An acidic glutamate on a strand is the most distinctive feature of this site: it puts a negative charge beside greasy phenylalanines. The target is the endoribonuclease YbeY, and the binder is a nanobody, which reaches it through three loops, CDR1, CDR2 and CDR3. Every structure here is modelled, and every outcome is computed from how the modelled interface scores, not measured.

Target, YbeY: MSMEIFNETKSDISSYEKLLKEVFAFNKESFSIILTTNKKIKDLNKSYRKVNKVTDVLSFNSDQEDYLGEVFIALKRAFRQAKAYRHSKKREVAFLAVHGYLHLKGYHHDTKEAEEEMLKKQEEILKKVNLKRGI

Starting binder, the first template: QVQLVESGGGLVQPGRSLRLSCAASGYTFNLIPMAWYRQAPGKQRELVASITLYGRTNYADSVKGRFTISRDNGKNTVYLQMNSLKPEDTAVYYCNVPYLNYWGQGTQVTVSS

Co-folded model of the target and the binder:
Amino acid sequence: MSMEIFNETKSDISSYEKLLKEVFAFNKESFSIILTTNKKIKDLNKSYRKVNKVTDVLSFNSDQEDYLGEVFIALKRAFRQAKAYRHSKKREVAFLAVHGYLHLKGYHHDTKEAEEEMLKKQEEILKKVNLKRGI
Amino acid sequence: QVQLVESGGGLVQPGRSLRLSCAASGYTFNLIPMAWYRQAPGKQRELVASITLYGRTNYADSVKGRFTISRDNGKNTVYLQMNSLKPEDTAVYYCNVPYLNYWGQGTQVTVSS
Repeated sequence: MSMEIFNETKSDISSYEKLLKEVFAFNKESFSIILTTNKKIKDLNKSYRKVNKVTDVLSFNSDQEDYLGEVFIALKRAFRQAKAYRHSKKREVAFLAVHGYLHLKGYHHDTKEAEEEMLKKQEEILKKVNLKRGI
Repeated sequence: QVQLVESGGGLVQPGRSLRLSCAASGYTFNLIPMAWYRQAPGKQRELVASITLYGRTNYADSVKGRFTISRDNGKNTVYLQMNSLKPEDTAVYYCNVPYLNYWGQGTQVTVSS
């Protein structure tokens, strides 16, 4: 299996696991998605980014050949963002997962051009699974 | 903060085995990949083996089939089992936390007849 999902939360993630497998069905490269807690992602953000804050997603590239790395998603933060942005929890989790994946692939948003290119790619992937329609 | 303490190095004859240990302190050990690097005199530091949080491993071609990396997340420890040691394995071996770019002090492994 090219993409693996790990649950570090107390939440039932079965529907999200099914969703993410559909979202990344096109992908042949190995990487991991870790659905984690606000506390754990805050600790990671502090350790690697020197920012002592909860964030929604963090990506870490691997030095291993044939393995892109890890995408950590703060699941409860994603749920709050979904409510704040007035779209589904599934849409938010999928968006963050694709965002993290694109960072593993070398996309960035340091410039407006790079940001626009990354956003276009995100929409292409989400469109393939009909998440663009605001479901 | 993560602190790394390496152990298990020494002088051994060719064909013998050693087991290196790296004890990591800090709450984040169970979140991070770990790696072993080595550096022989006059050479650049090279990757020997790496292991992800959930057990995916990678090895340098020169050690495949002879070395095994493993981790015990309950003890915050990563291991390098080194079998069939050769003189060219002589080096200082370093434990590394790739995501933090943090290194242990190193442990000397010398393989000599």

Numbering simply runs along each chain, not by an antibody scheme. The glutamate is the target's Glu70, with Phe60 and Phe72 nearby. Helix residues Lys40, Leu44 and Tyr48 form one flank; Phe6, Glu8, Ile34 and the loop residues Gln64 and Tyr67 form another.

In the starting model, binder Tyr99 (CDR3) hydrogen-bonds to Glu70 and packs against Tyr48 and Phe60, while Leu100 also covers Tyr48. In CDR2, Tyr54 sits on Phe6 and Ile34 and hydrogen-bonds to Glu8; Thr52 and Arg56 lie against Tyr67; Asn58 rests on Gln64. Leu31 (CDR1) packs against Lys40 and Leu44.

## Trial 1: Arg56Tyr/Val97Ala

What if CDR2 Arg56 becomes tyrosine while CDR3 Val97 shrinks to alanine?

Result: The mutant is inferior by the score, so the template stays. Arg56 packs on Tyr67, and its backbone hydrogen-bonds to Gln64; Val97 only grazes Tyr48. The mutant's binding pose is uncertain, so its new contacts can't be read. Losing arginine's positive charge may matter, but the two replacements are not separated.

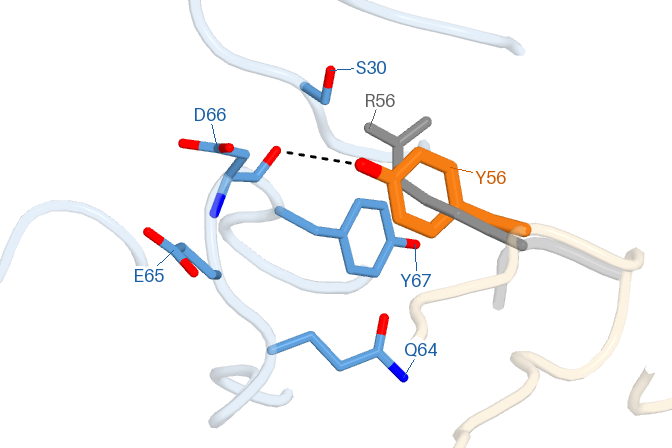
Arg56Tyr in close-up, with the old side chain gray, the new one orange and target residues, including Gln64 and Tyr67, blue. Only one of the repeated predictions is pictured each time, with dashes for its possible hydrogen bonds; the text follows the consensus of the predictions, so the two can differ.

## Trial 2: Tyr54His/Arg56Val

Can CDR2 take histidine at 54 and valine at 56 together?

Result: The modelled interface deteriorates badly, and the template is kept. Tyr54 gives up a position where it packs on Phe6 and Ile34 and hydrogen-bonds to Glu8; Arg56 gives up its place on Tyr67. No dependable placement replaces them. Valine is short and uncharged, a plausible handicap, though histidine may share the blame.

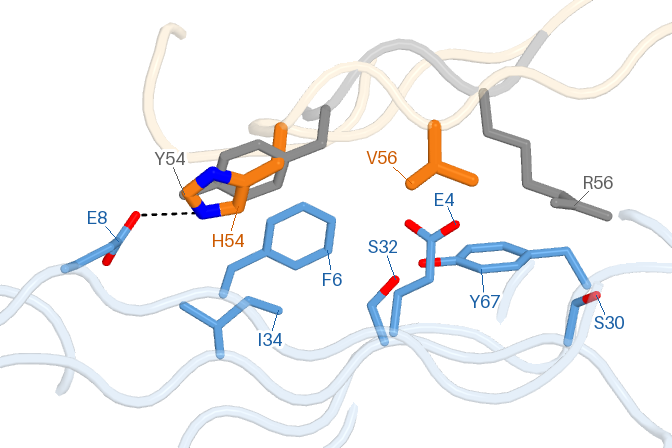
Tyr54His and Arg56Val in close-up, near target Phe6, Glu8, Ile34 and Tyr67.

## Trial 3: Arg56Thr/Tyr99Trp

What does threonine at 56 do alongside a larger aromatic, tryptophan, at CDR3 position 99?

Result: This is a poorer predicted binder, and the template stands. Tyr99 starts out on Tyr48 and Phe60 with a hydrogen bond to Glu70, but the model is too unsure to show what Trp99 does. Threonine again removes the charge at 56, which may contribute; the pair cannot be untangled.

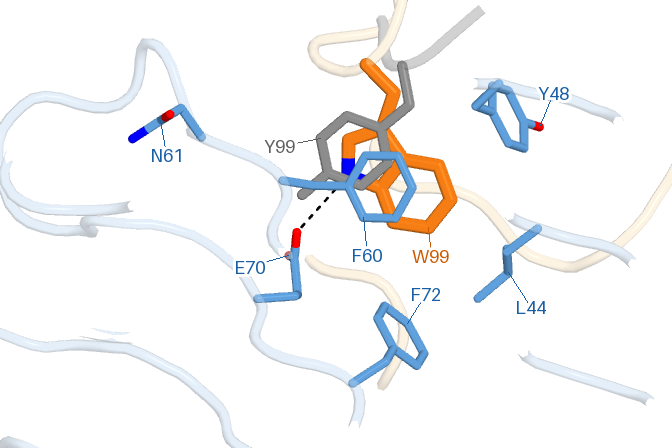
Tyr99Trp in close-up, near target Tyr48, Phe60 and Glu70.

## Trial 4: Thr52His/Tyr99Asn

How does the interface respond to histidine at CDR2 position 52 plus asparagine at 99?

Result: The predicted effect is strongly negative; the template remains. Thr52 packs on Tyr67, and Tyr99 holds the Glu70 contact described above. Neither new residue has a trustworthy pose. Histidine's extra bulk could be a poor fit for threonine's place, but asparagine also changes here.

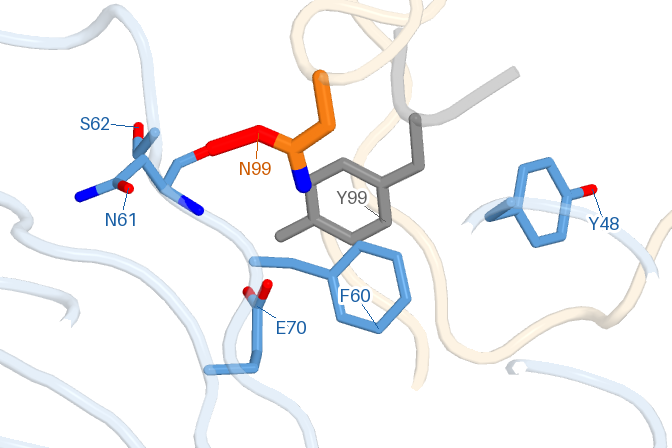
Tyr99Asn in close-up, near target Tyr48, Phe60 and Glu70.

## Trial 5: Tyr54Phe

Is the hydroxyl of Tyr54 needed, or will phenylalanine do?

Result: The replacement is predicted to be deleterious, and the template is unchanged. Tyr54 packs on Phe6 and Ile34 and hydrogen-bonds to Glu8. Phenylalanine keeps the aromatic ring but lacks the polar hydroxyl, which probably costs the Glu8 bond. The mutant's own contacts are unresolved.

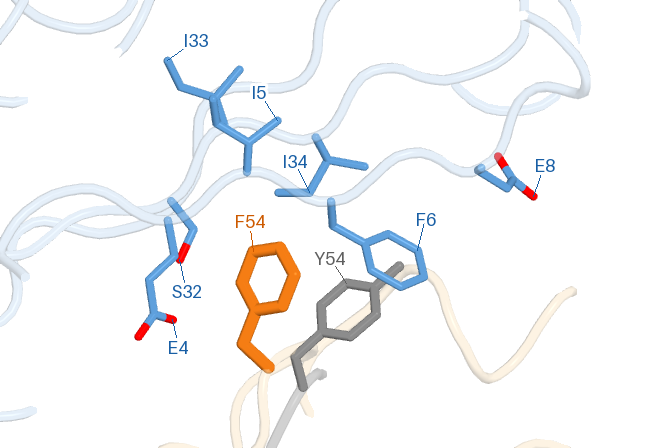
Tyr54Phe in close-up, near target Phe6, Glu8 and Ile34.

## Trial 6: Ser50Leu/Leu100Phe

Do two larger greasy side chains help, leucine at CDR2 position 50 and phenylalanine at CDR3 position 100?

Result: By the score, the mutant is inferior and the template goes on. Ser50 merely brushes Gln64, whereas Leu100 packs on Tyr48. With no reliable pose, the contacts do not explain the loss. Leucine beside polar Gln64 is one possible mismatch, but neither replacement is tested alone.

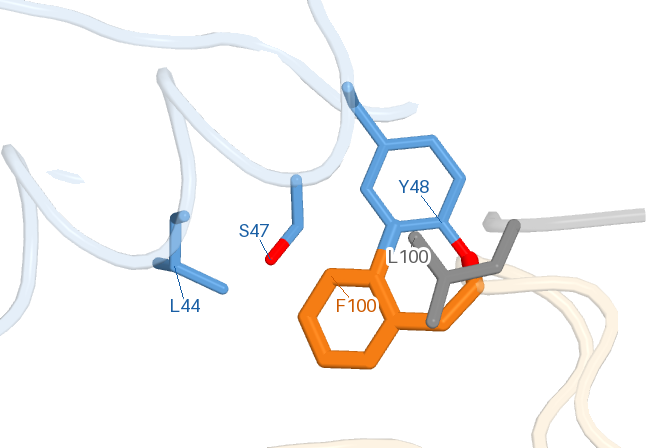
Leu100Phe in close-up, near target Leu44, Ser47 and Tyr48.

## Trial 7: Tyr54Trp

If phenylalanine is too plain at 54, what about tryptophan?

Result: The modelled interface deteriorates, leaving the template in place. Tyrosine's contacts with Phe6, Ile34 and Glu8 are not replaced by any that can be read with confidence. Tryptophan is aromatic but bulkier and has no hydroxyl, so tyrosine's combination of size and polarity seems to suit this spot.

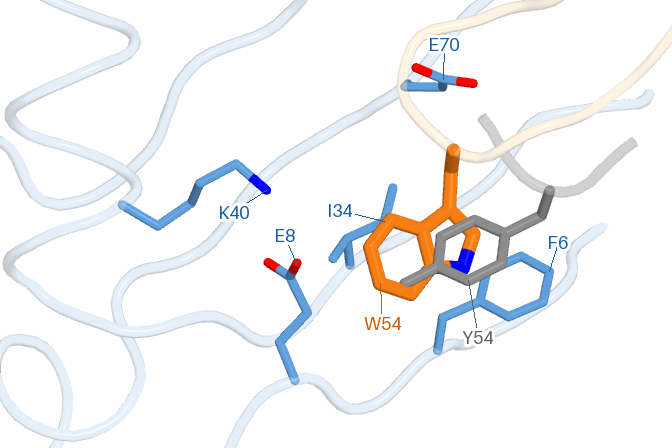
Tyr54Trp in close-up, near target Phe6, Glu8 and Ile34.

## Trial 8: Arg56Leu/Thr57Arg

Can the positive charge move one place along CDR2, with leucine at 56 and arginine at 57?

Result: No: it is a much poorer predicted binder, and the template holds. Arg56 lies on Tyr67 with a backbone bond to Gln64, while Thr57 hardly meets Gln64. The new arrangement is not confidently placed. A charge at 57 apparently does not make up for losing the one at 56, though either replacement could be harmful.

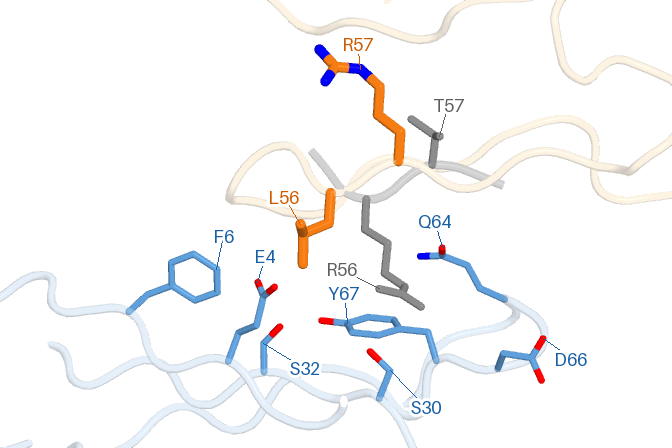
Arg56Leu and Thr57Arg in close-up, near target Gln64, Asp66 and Tyr67.

## Trial 9: Tyr27Thr/Tyr99Ser

What follows when two tyrosines shrink, CDR1 Tyr27 to threonine and CDR3 Tyr99 to serine?

Result: The mutant is superior by the score and becomes the new template. Tyr27 barely meets Asp43, but Tyr99 loses real contacts with Tyr48, Phe60 and Glu70, and neither new residue touches the target steadily. The binder shifts instead: Thr52 and the backbone of Tyr54 now hydrogen-bond to Glu70, and Leu53 packs on Phe60. Leu31 leaves Lys40 and Leu44, and Thr52 leaves Tyr67. Smaller side chains may permit the shift; which one matters is unknown.

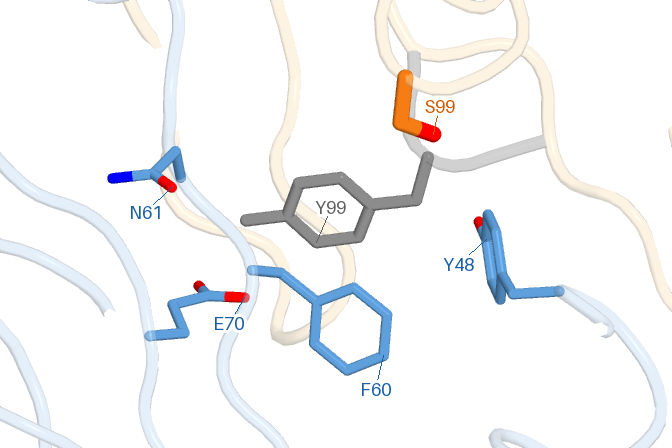
Tyr99Ser in close-up, near target Tyr48, Phe60 and Glu70.

## Trial 10: Thr52His

In the new template, how does histidine alone fare at 52?

Result: It is predicted to be highly deleterious, so the template is retained. Thr52 now packs on and hydrogen-bonds to Glu70. Histidine's placement is unclear, but its larger ring may not fit where small, polar threonine does.

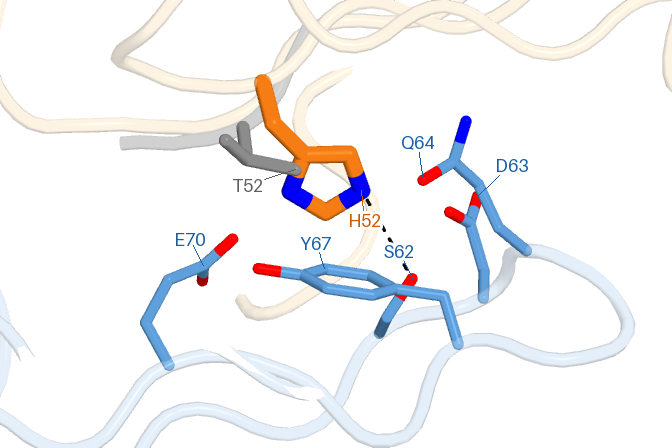
Thr52His in close-up, near target Gln64, Tyr67 and Glu70.

## Trial 11: Phe29Trp

Does a bigger aromatic at CDR1 position 29 improve the helix side?

Result: It makes a poorer predicted binder, and the template survives. Phe29 lightly touches Ser47 and Arg49; Trp29 lightly touches Tyr48. The pose shifts, restoring the Tyr54 bond to Glu8 but losing the Thr52 and Tyr54 bonds to Glu70 and Leu53's packing on Phe60. The extra bulk gains little contact of its own.

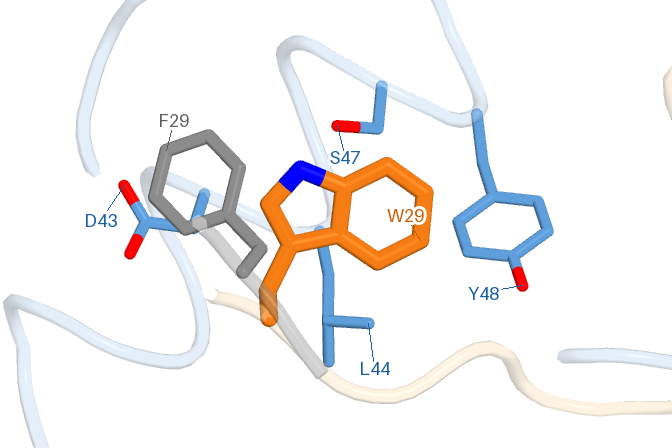
Phe29Trp in close-up, with the old binder laid onto the new pose, near target Asp43, Leu44, Ser47 and Tyr48.

## Trial 12: Leu53Pro/Tyr54His

What if the tip of CDR2 becomes proline at 53 and histidine at 54?

Result: The modelled interface deteriorates greatly; the template stays. Leu53 packs on Leu44, Tyr48, Phe60 and Phe72, and its backbone hydrogen-bonds to Glu70. Tyr54 makes a similar backbone bond and packs on Phe6 and Ile34. The mutant has no confident arrangement. Proline has no backbone hydrogen to offer and less greasy bulk, a likely but unisolated problem.

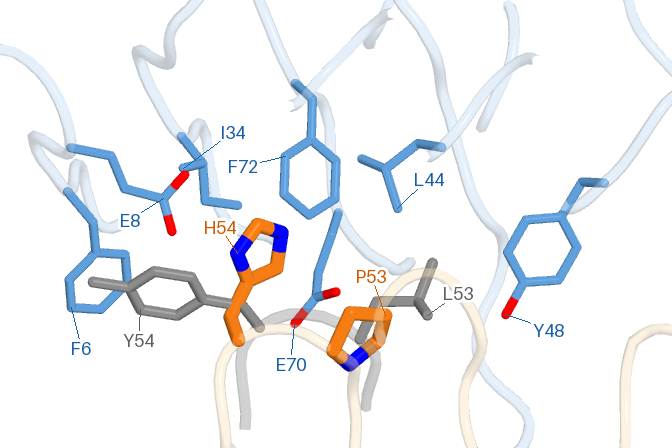
Leu53Pro and Tyr54His in close-up, with the mutant laid onto the earlier design's pose, near target Phe6, Leu44, Phe60 and Glu70.

## Trial 13: Ser99Trp

Now that position 99 holds serine, does tryptophan add anything?

Result: The replacement is predicted to be neutral, so the template is not updated. Ser99 has no steady contact, whereas Trp99 packs on Leu44, Tyr48, Phe60 and Phe72. Yet the pose shifts: Tyr54 regains Glu8 and Thr52 regains Tyr67, while the CDR2 bonds to Glu70 and Leu53's hold on Phe60 disappear. Gains and losses may roughly cancel.

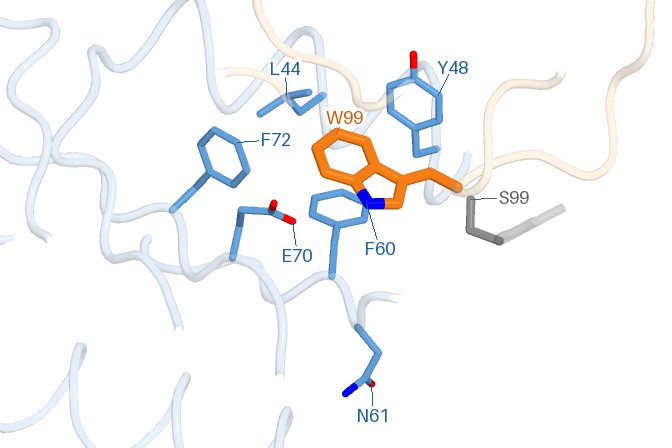
Ser99Trp in close-up, near target Leu44, Tyr48, Phe60 and Phe72.

## Trial 14: Arg56Gln

Will glutamine, still long and polar, stand in for Arg56?

Result: The predicted effect is strongly negative, and the template persists. Arg56 packs on Tyr67 and hydrogen-bonds to Gln64 through both backbone and side chain. Glutamine's contacts cannot be read confidently. Because it keeps polarity but not charge, the positive charge looks important.

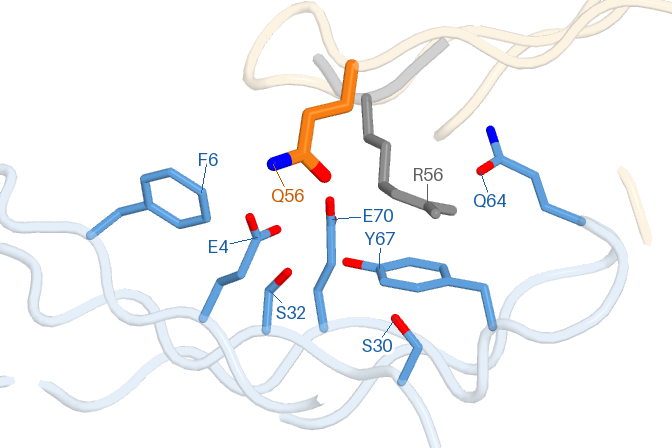
Arg56Gln in close-up, with the mutant laid onto the earlier design's pose, near target Gln64 and Tyr67.

## Trial 15: Phe29Ser/Tyr54Phe

What happens when Phe29 becomes serine and Tyr54 becomes phenylalanine?

Result: The mutant is inferior by the score; the template continues. Ser29 only skims Tyr48. Phe54 keeps Phe6, Ile34 and the backbone bond to Glu70, but loses its packing on Glu8, Glu70 and Phe72. Removing the hydroxyl may weaken the fit near the glutamates, though serine's small size at 29 could also count.

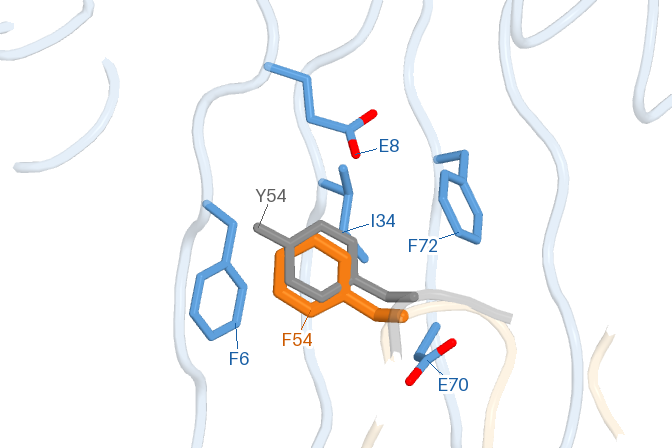
Tyr54Phe in close-up, near target Phe6, Glu8, Ile34 and Glu70.

## Trial 16: Pro33Gln

Pro33, in CDR1, has no steady target contact. What does glutamine do there?

Result: The modelled interface improves greatly, and this mutant is the new template. Gln33 hydrogen-bonds to Ser62, which proline's nonpolar side chain cannot do. The pose also shifts: Phe29 packs on Asp43 and Leu44, and Ile32 on Leu44, while the Thr52 and Tyr54 bonds to Glu70 and Leu53's packing on Phe60 are lost.

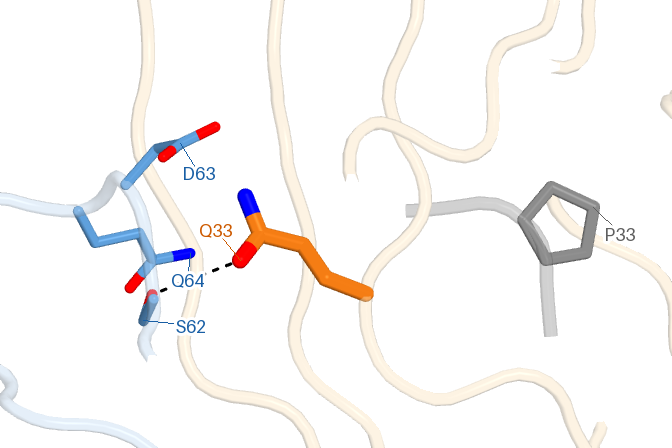
Pro33Gln in close-up, with the old binder laid onto the new pose, near target Ser62, Asp63 and Gln64.

## Trial 17: Leu31Trp

Leu31 barely reaches Tyr48. Is tryptophan a better choice in CDR1?

Result: It is a better predicted binder and becomes the template. Trp31 packs on Ser47 and Tyr48, at the cost of Phe29's packing on Tyr48. Its broad aromatic surface probably covers the helix more fully than leucine does.

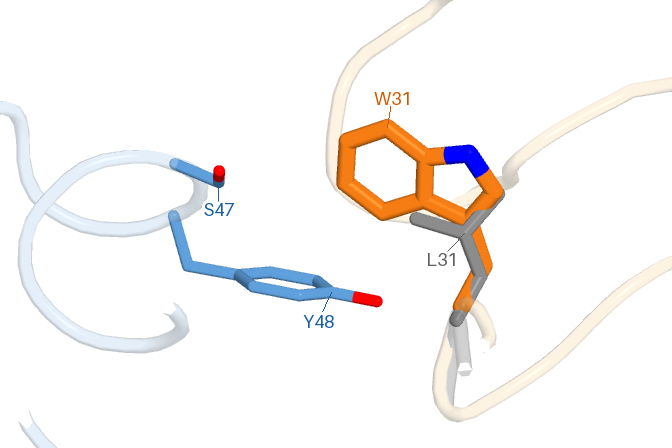
Leu31Trp in close-up, near target Ser47 and Tyr48.

The last mutant is the best overall, predicted to be far better than the start. It carries Tyr27Thr, Leu31Trp, Pro33Gln and Tyr99Ser.

Final binder: QVQLVESGGGLVQPGRSLRLSCAASGTTFNWIQMAWYRQAPGKQRELVASITLYGRTNYADSVKGRFTISRDNGKNTVYLQMNSLKPEDTAVYYCNVPSLNYWGQGTQVTVSS

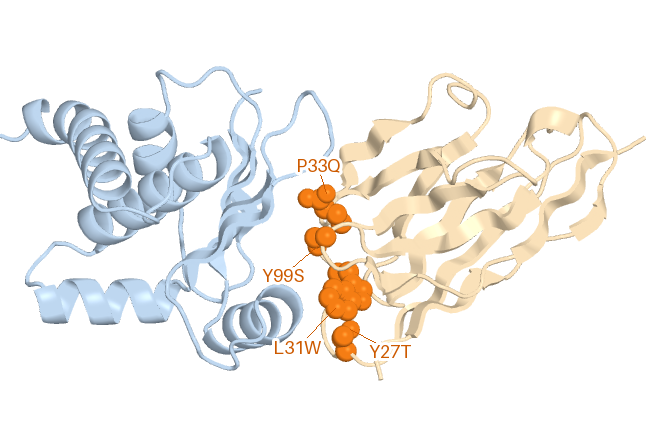
The whole final complex, with the target pale blue, the binder pale orange and the side chains that differ from the start shown as orange spheres.

## What this target wants from a binder

The predictions favor a CDR1 that covers the helix with greasy and aromatic side chains: Trp31 on Ser47 and Tyr48, Phe29 on Lys40, Asp43, Leu44 and Ser47, and Ile32 on Leu44, Tyr48, Phe60 and Phe72. Bigger is not always better, since tryptophan loses at 29. Position 33 favors a polar side chain able to reach Ser62.

In CDR2, keep tyrosine at 54, where the ring meets Phe6 and Ile34 and the hydroxyl suits Glu8; phenylalanine and tryptophan each lose alone. Keep arginine at 56, beside Gln64 and Tyr67: all five uncharged replacements lose, although only glutamine is tested alone. Keep 52 small, as histidine loses heavily even by itself.

Position 99 is tolerant: serine appears in a winning pair, and tryptophan then changes little. Cautions about proline at 53, leucine at 50 and phenylalanine at 100 are weaker, because each is tried only with a partner. Finally, a direct bond to Glu70 is not essential in these models: the best design touches it only through Ile32's packing.